# Editing a nanobody against HepT

A lone methionine lies among the charged and hydrophobic side chains of a largely helical site on HepT, an mRNA nuclease from Shewanella oneidensis. Every structure and binding outcome here is computed, not measured.

Target: MNDIIINKIATIKRCIKRIQQVYGDGSQFKQDFTLQDSVILNLQRCCEACIDIANHINRQQQLGIPQSSRDSFTLLAQNNLITQPLSDNLKKMVGLRNIAVHDYQELNLDIVVHVVQHHLEDFEQFIDVIKAE

Starting nanobody: ELQLVESGGGLVQAGGSLTVSCAASGRLEEYAFYAWSRQAPGKERELVAGIYWGIPIYYADTVKGRFTISRDNAKNTLYLQMNSLKPEDTAMYYCAAGDYLGFTDPSDLEYWGQGTQVTVSG

Co-folded model of the target and the binder:
């Protein structure tokens, strides 16, 4: 496994752990801007690392030239490296990341809560699939 | 290429209800954001409601509490339930989809339907 991919996996694992620590039971999340900023920043870093891994694999295995970060996951799914449901969820993470970077004031905290509660495992599933290659 | 086809428009009396539907040619799960926009005669197109990851995240102030956006992934269909309709709700209603959320600029959405007319009389 490539050193670049290993470093990106370590980043994702560190960021997930930080999100879980900061979010806790979630009772204070909507009232505390520091918790919100930390969770959102670490989600952004997870997304960026997944995009970087996907781009690296697409280049390494010559699966095509992605036209966008979303397209990077489409190419992996079309070549059976990840499942369609996982690809769909990672594409949605790109959308969330784009809001967080460009339109932070428009970010709906209910989406962030939903992702923390139900979709952090998508990042772990991606890591597991990439490691098995 | 995603294709979107609206249906369910028509003439309705003020105070009435109507549901418009948007059929997608592909899987709704593939895109993050779906929205309803409307354009009244002589007015600019405006975002009415938006749904992201199956979660309603936006309603225009003029429709809050009266309109509900939803989707059915098994049927690849987006819905807008419109209650307590007013004459000012008269417009061509469009569904749209994309990966990027521009809450303030619907022109950033990549895919658009042809529209369905809703006319509220009285």

Numbering runs sequentially along each chain, not by an antibody scheme. Initially, binder W53 in CDR2 rests against that methionine, target M93. CDR1 meets target R70, Q84, D88, K91 and K92, while CDR3 reaches target R70, N98 and E106.

## Step 1: D99S

Problem: Does D99S reduce predicted affinity?

Solution: No, predicted affinity stays about level. In CDR3, serine replaces a salt bridge to target R70 with a hydrogen bond, which may be an adequate substitute. The start remains the running best.

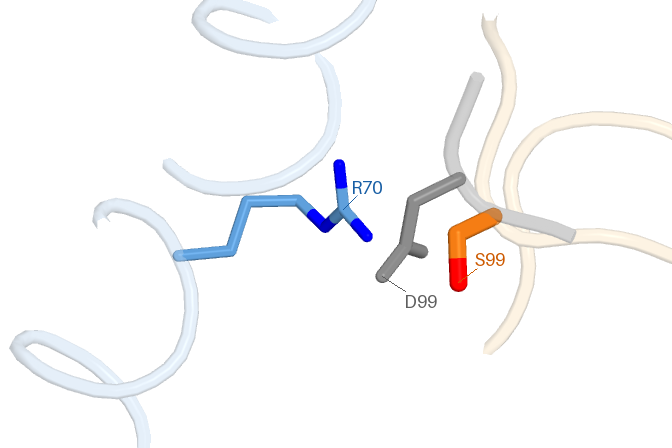
D99S beside target R70, with the old side chain gray, the new orange and the target blue. In every panel, a dashed line is a polar contact in that particular model; the text counts only contacts that most of the models share.

## Step 2: D99Q

Problem: Does the D99Q variant gain or lose affinity?

Solution: Neither; modelled affinity is roughly conserved. Glutamine only grazes target R70, again suggesting that this salt bridge is dispensable. The binder keeps D99.

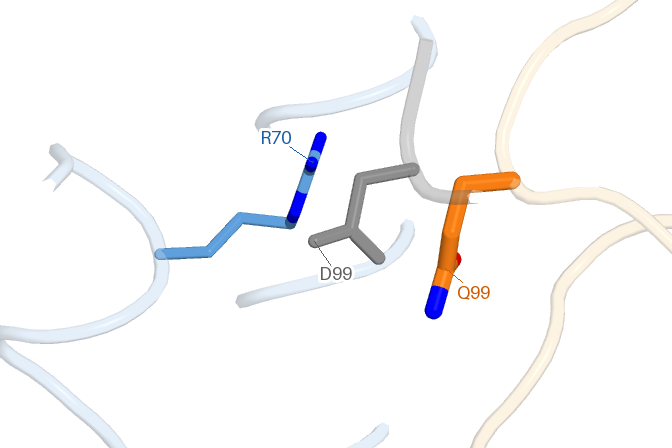
D99Q beside target R70.

## Step 3: L101N

Problem: Is L101N likely to hurt the interaction?

Solution: No, it is predicted to help slightly. The CDR3 leucine brushes target I99 and D103, whereas asparagine brushes N98. Elsewhere, binder I55 gains packing against target D110, and binder E30 loses its salt bridge to target K91. These contacts offer no clear explanation. L101N enters the running best.

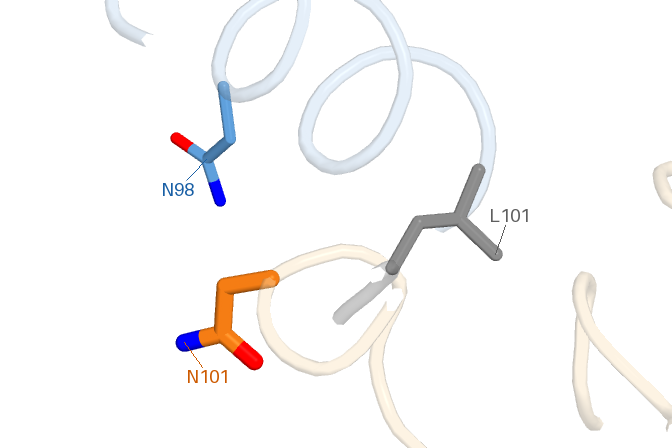
L101N near target N98, with the old binder overlaid on the new pose.

## Step 4: E30D

Problem: How does E30D affect binding strength?

Solution: Predicted strength decreases. The CDR1 glutamate lightly touches target R70, D88 and K91, but the aspartate variant cannot be placed reliably. Since the charge is unchanged, reach may matter. The binder keeps E30.

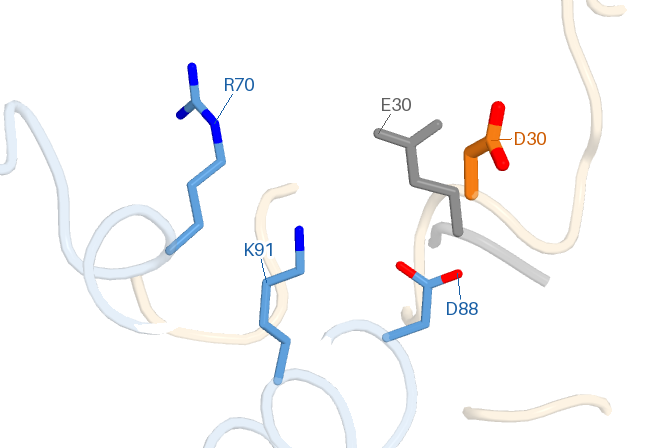
E30D with target R70, D88 and K91.

## Step 5: T104H

Problem: Does T104H lower affinity?

Solution: No, computed affinity hardly moves. The CDR3 threonine has no consistent partner, and histidine merely skims target E106, so this position seems peripheral. The edit is dropped.

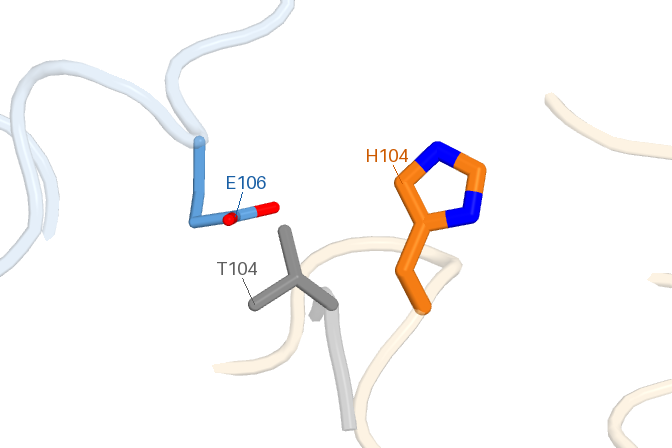
T104H near target E106, with the old binder overlaid on the new pose.

## Step 6: Y52F

Problem: Does Y52F gain or lose affinity against the running best?

Solution: Neither; predicted affinity is similar. Removing this CDR2 hydroxyl forfeits hydrogen bonds to the backbone of target K92 and L96, but the ring still lies against I111. Packing may matter more, or new salt bridges from binder E29 and E30 may compensate. Tyrosine stays.

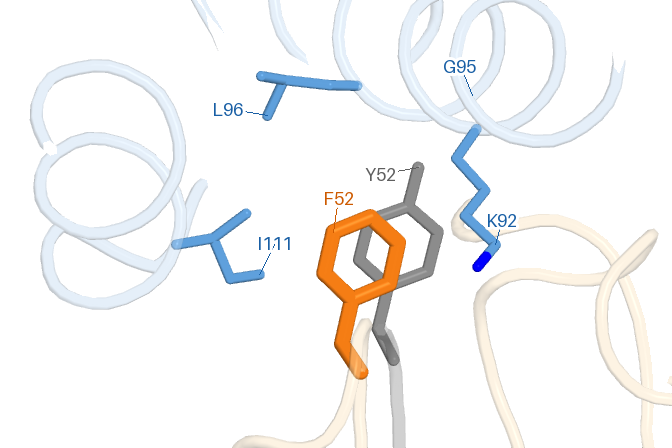
Y52F among target K92, G95, L96 and I111.

## Step 7: Y52W

Problem: Would you expect Y52W to hurt the interaction?

Solution: Yes, it is predicted to hurt badly. Tyrosine fits against target K92, L96 and I111, while tryptophan yields no trustworthy placement. Since phenylalanine is tolerated, excess bulk is a likelier cause than the missing hydroxyl. The edit is dropped.

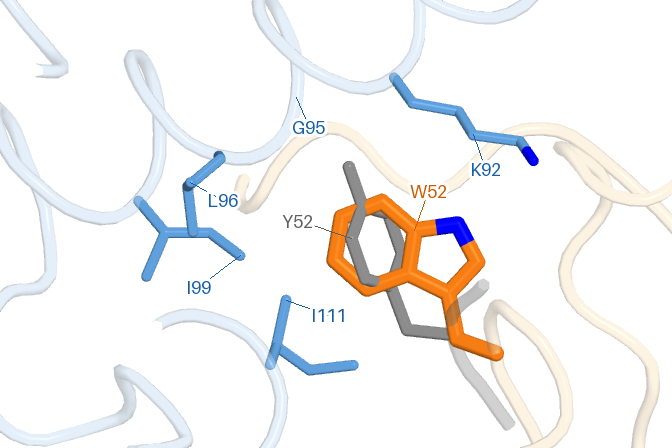
Y52W among target K92, G95, L96, I99 and I111.

## Step 8: Y31D

Problem: What does Y31D do to binding strength?

Solution: Modelled strength falls sharply. In the running best, this CDR1 tyrosine only grazes target K92, and with aspartate the binding geometry becomes uncertain. So light a contact cannot explain the loss; perhaps the ring supports the loop, or the added charge is unwelcome. Tyrosine stays.

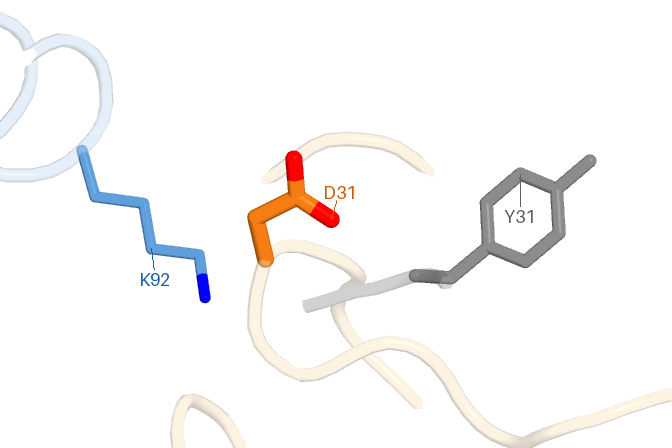
Y31D near target K92, with the old binder overlaid on the new pose.

## Step 9: R27N+N101K

Problem: Does R27N+N101K reduce affinity?

Solution: No, predicted affinity is much the same. In CDR1, asparagine trades arginine's salt bridge with target D88 for a hydrogen bond. In CDR3, lysine brushes target I99 and D103 instead of N98. New salt bridges from binder E29 and E30 may offset the lost one. Neither edit is kept.

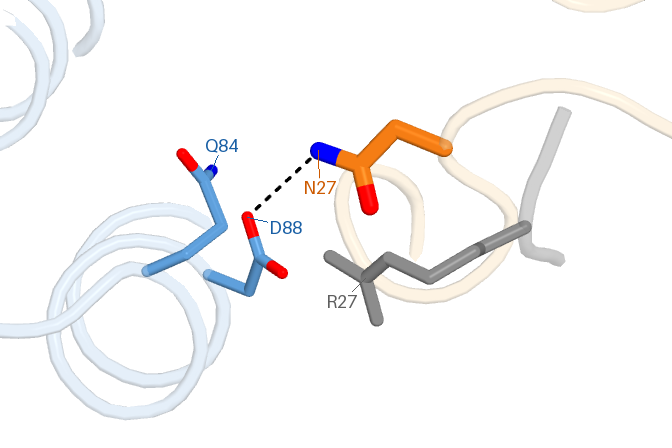
R27N beside target Q84 and D88.

## Step 10: Y100L

Problem: Is affinity gained or lost with Y100L?

Solution: Neither; computed affinity roughly holds. Leucine preserves this CDR3 position's packing against target I99 and adds G95, suggesting that an aliphatic side chain can stand in for the ring. The running best is unchanged.

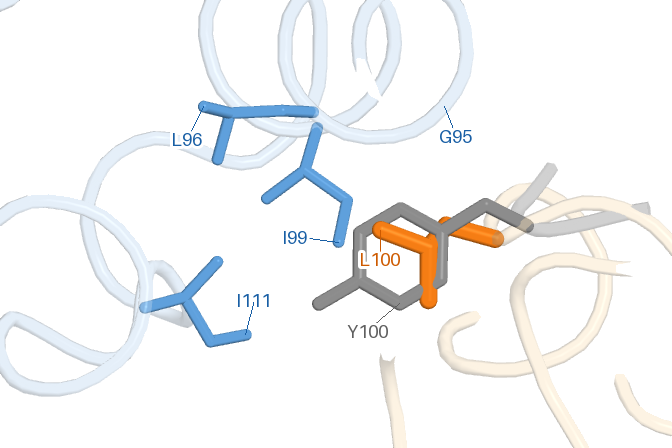
Y100L among target G95, L96, I99 and I111.

## Step 11: P56I+F103V

Problem: Is P56I+F103V likely to harm the interaction?

Solution: No, it is expected to help. In CDR2, proline scarcely reaches target N108, whereas isoleucine nestles against D110, I111 and H114. In CDR3, phenylalanine has no stable contact, whereas valine meets target N108 and forms a backbone-to-backbone hydrogen bond with E106.

The binder also shifts, bringing its N101 against target I111, while its Y52 loses the hydrogen bond to target K92. Added hydrophobic packing and backbone pairing plausibly account for the gain, but neither edit can be credited alone. Both join the running best.

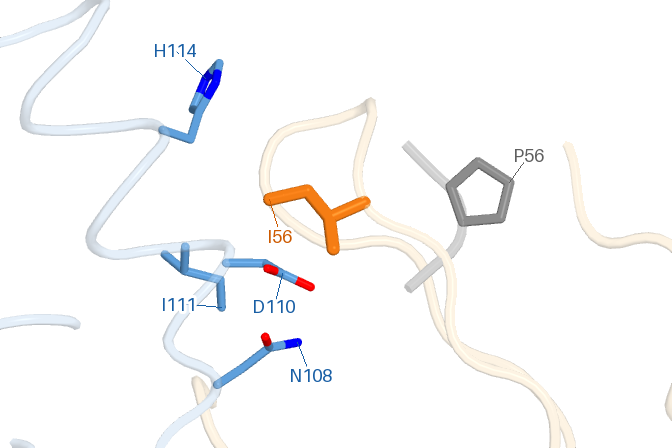
P56I with target N108, D110, I111 and H114, the old binder overlaid on the new pose.

## Step 12: E29S

Problem: What is the impact of E29S on binding strength?

Solution: Predicted strength decreases. Serine retains this CDR1 position's backbone hydrogen bond to target K92 and adds a hydrogen bond to D88. However, the binder shifts: its W53 and I55 lose packing against target H114, its I56 leaves target D110, and its R27 nears the likewise positive target K91. These costs may outweigh the new contacts. Glutamate stays.

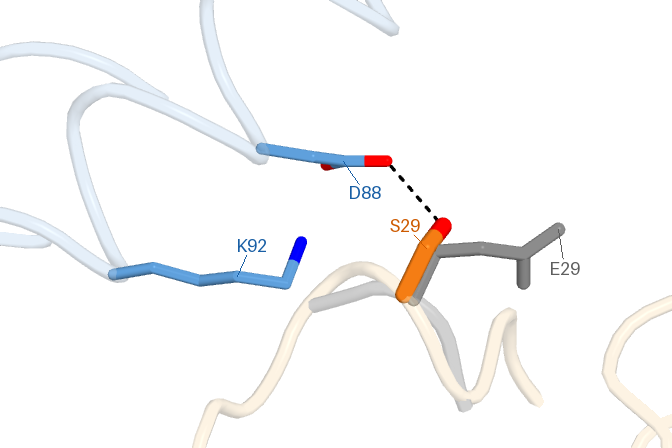
E29S beside target D88 and K92.

## Step 13: Y31F

Problem: Does Y31F weaken binding?

Solution: No, modelled binding is about equal. In the current pose, either ring rests against target R70. Alongside the aspartate result, this suggests that the ring matters more than its hydroxyl. The edit is not carried forward.

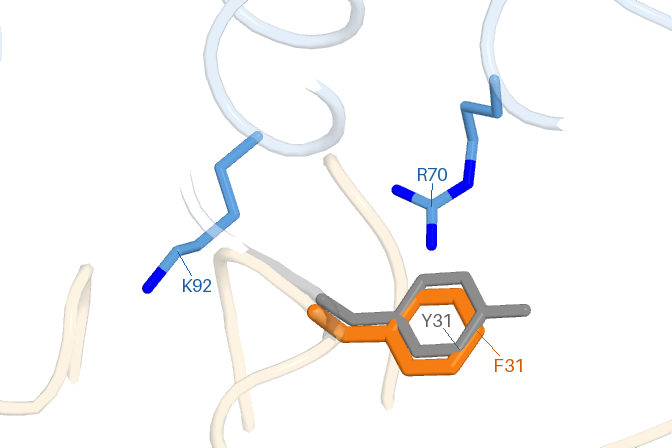
Y31F beside target R70 and K92.

## Step 14: I55V

Problem: Does the I55V variant gain or lose affinity?

Solution: It gains predicted affinity. Both CDR2 side chains lie against target H114, so the contacts do not explain the difference. Valine, one carbon smaller, may simply fit more comfortably. I55V joins the running best.

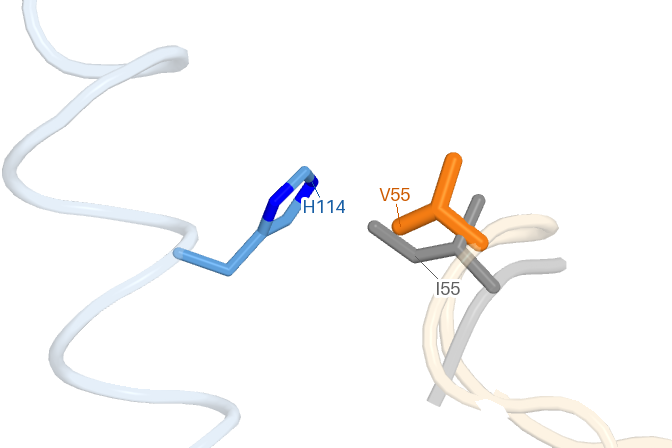
I55V beside target H114.

## What HepT wants from a binder

The best design overall carries I55V+P56I+L101N+F103V. It is predicted to bind far better than the start, with moderate confidence in the modelled interface.

Final nanobody: ELQLVESGGGLVQAGGSLTVSCAASGRLEEYAFYAWSRQAPGKERELVAGIYWGVIIYYADTVKGRFTISRDNAKNTLYLQMNSLKPEDTAMYYCAAGDYNGVTDPSDLEYWGQGTQVTVSG

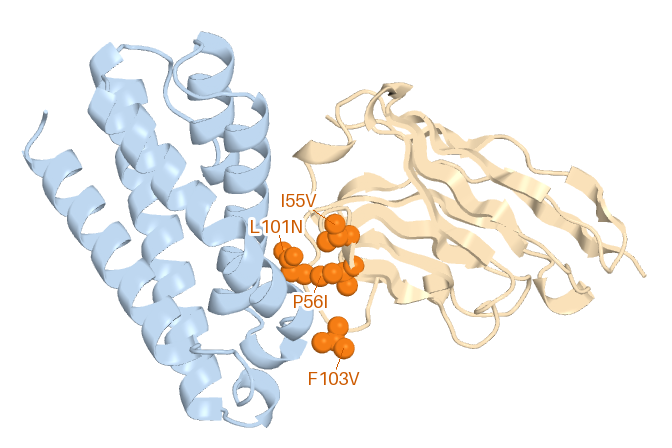
The final complex, with the target pale blue, the binder pale orange and the changed side chains as orange spheres.

The predictions favor a hydrophobic CDR2. Binder W53, never edited, spans target K92, M93, I111, H114, V115 and H119. Around it, the favored binder has a single ring at 52, valine at 55 and isoleucine at 56, together covering target D110, I111 and H114. In CDR3, binder N101 and V103 pair their backbones with target N108 and E106, respectively, although the evidence for binder I56 and V103 applies only to the pair.

In CDR1, the predictions favor glutamates at 29 and 30, near target K92, K91 and R70, and an aromatic ring at 31. Binder positions 27, 99, 100 and 104 tolerate the substitutes tried. The edits to avoid, as modelled, are serine at 29, aspartate at 30 and, above all, aspartate at 31 or tryptophan at 52.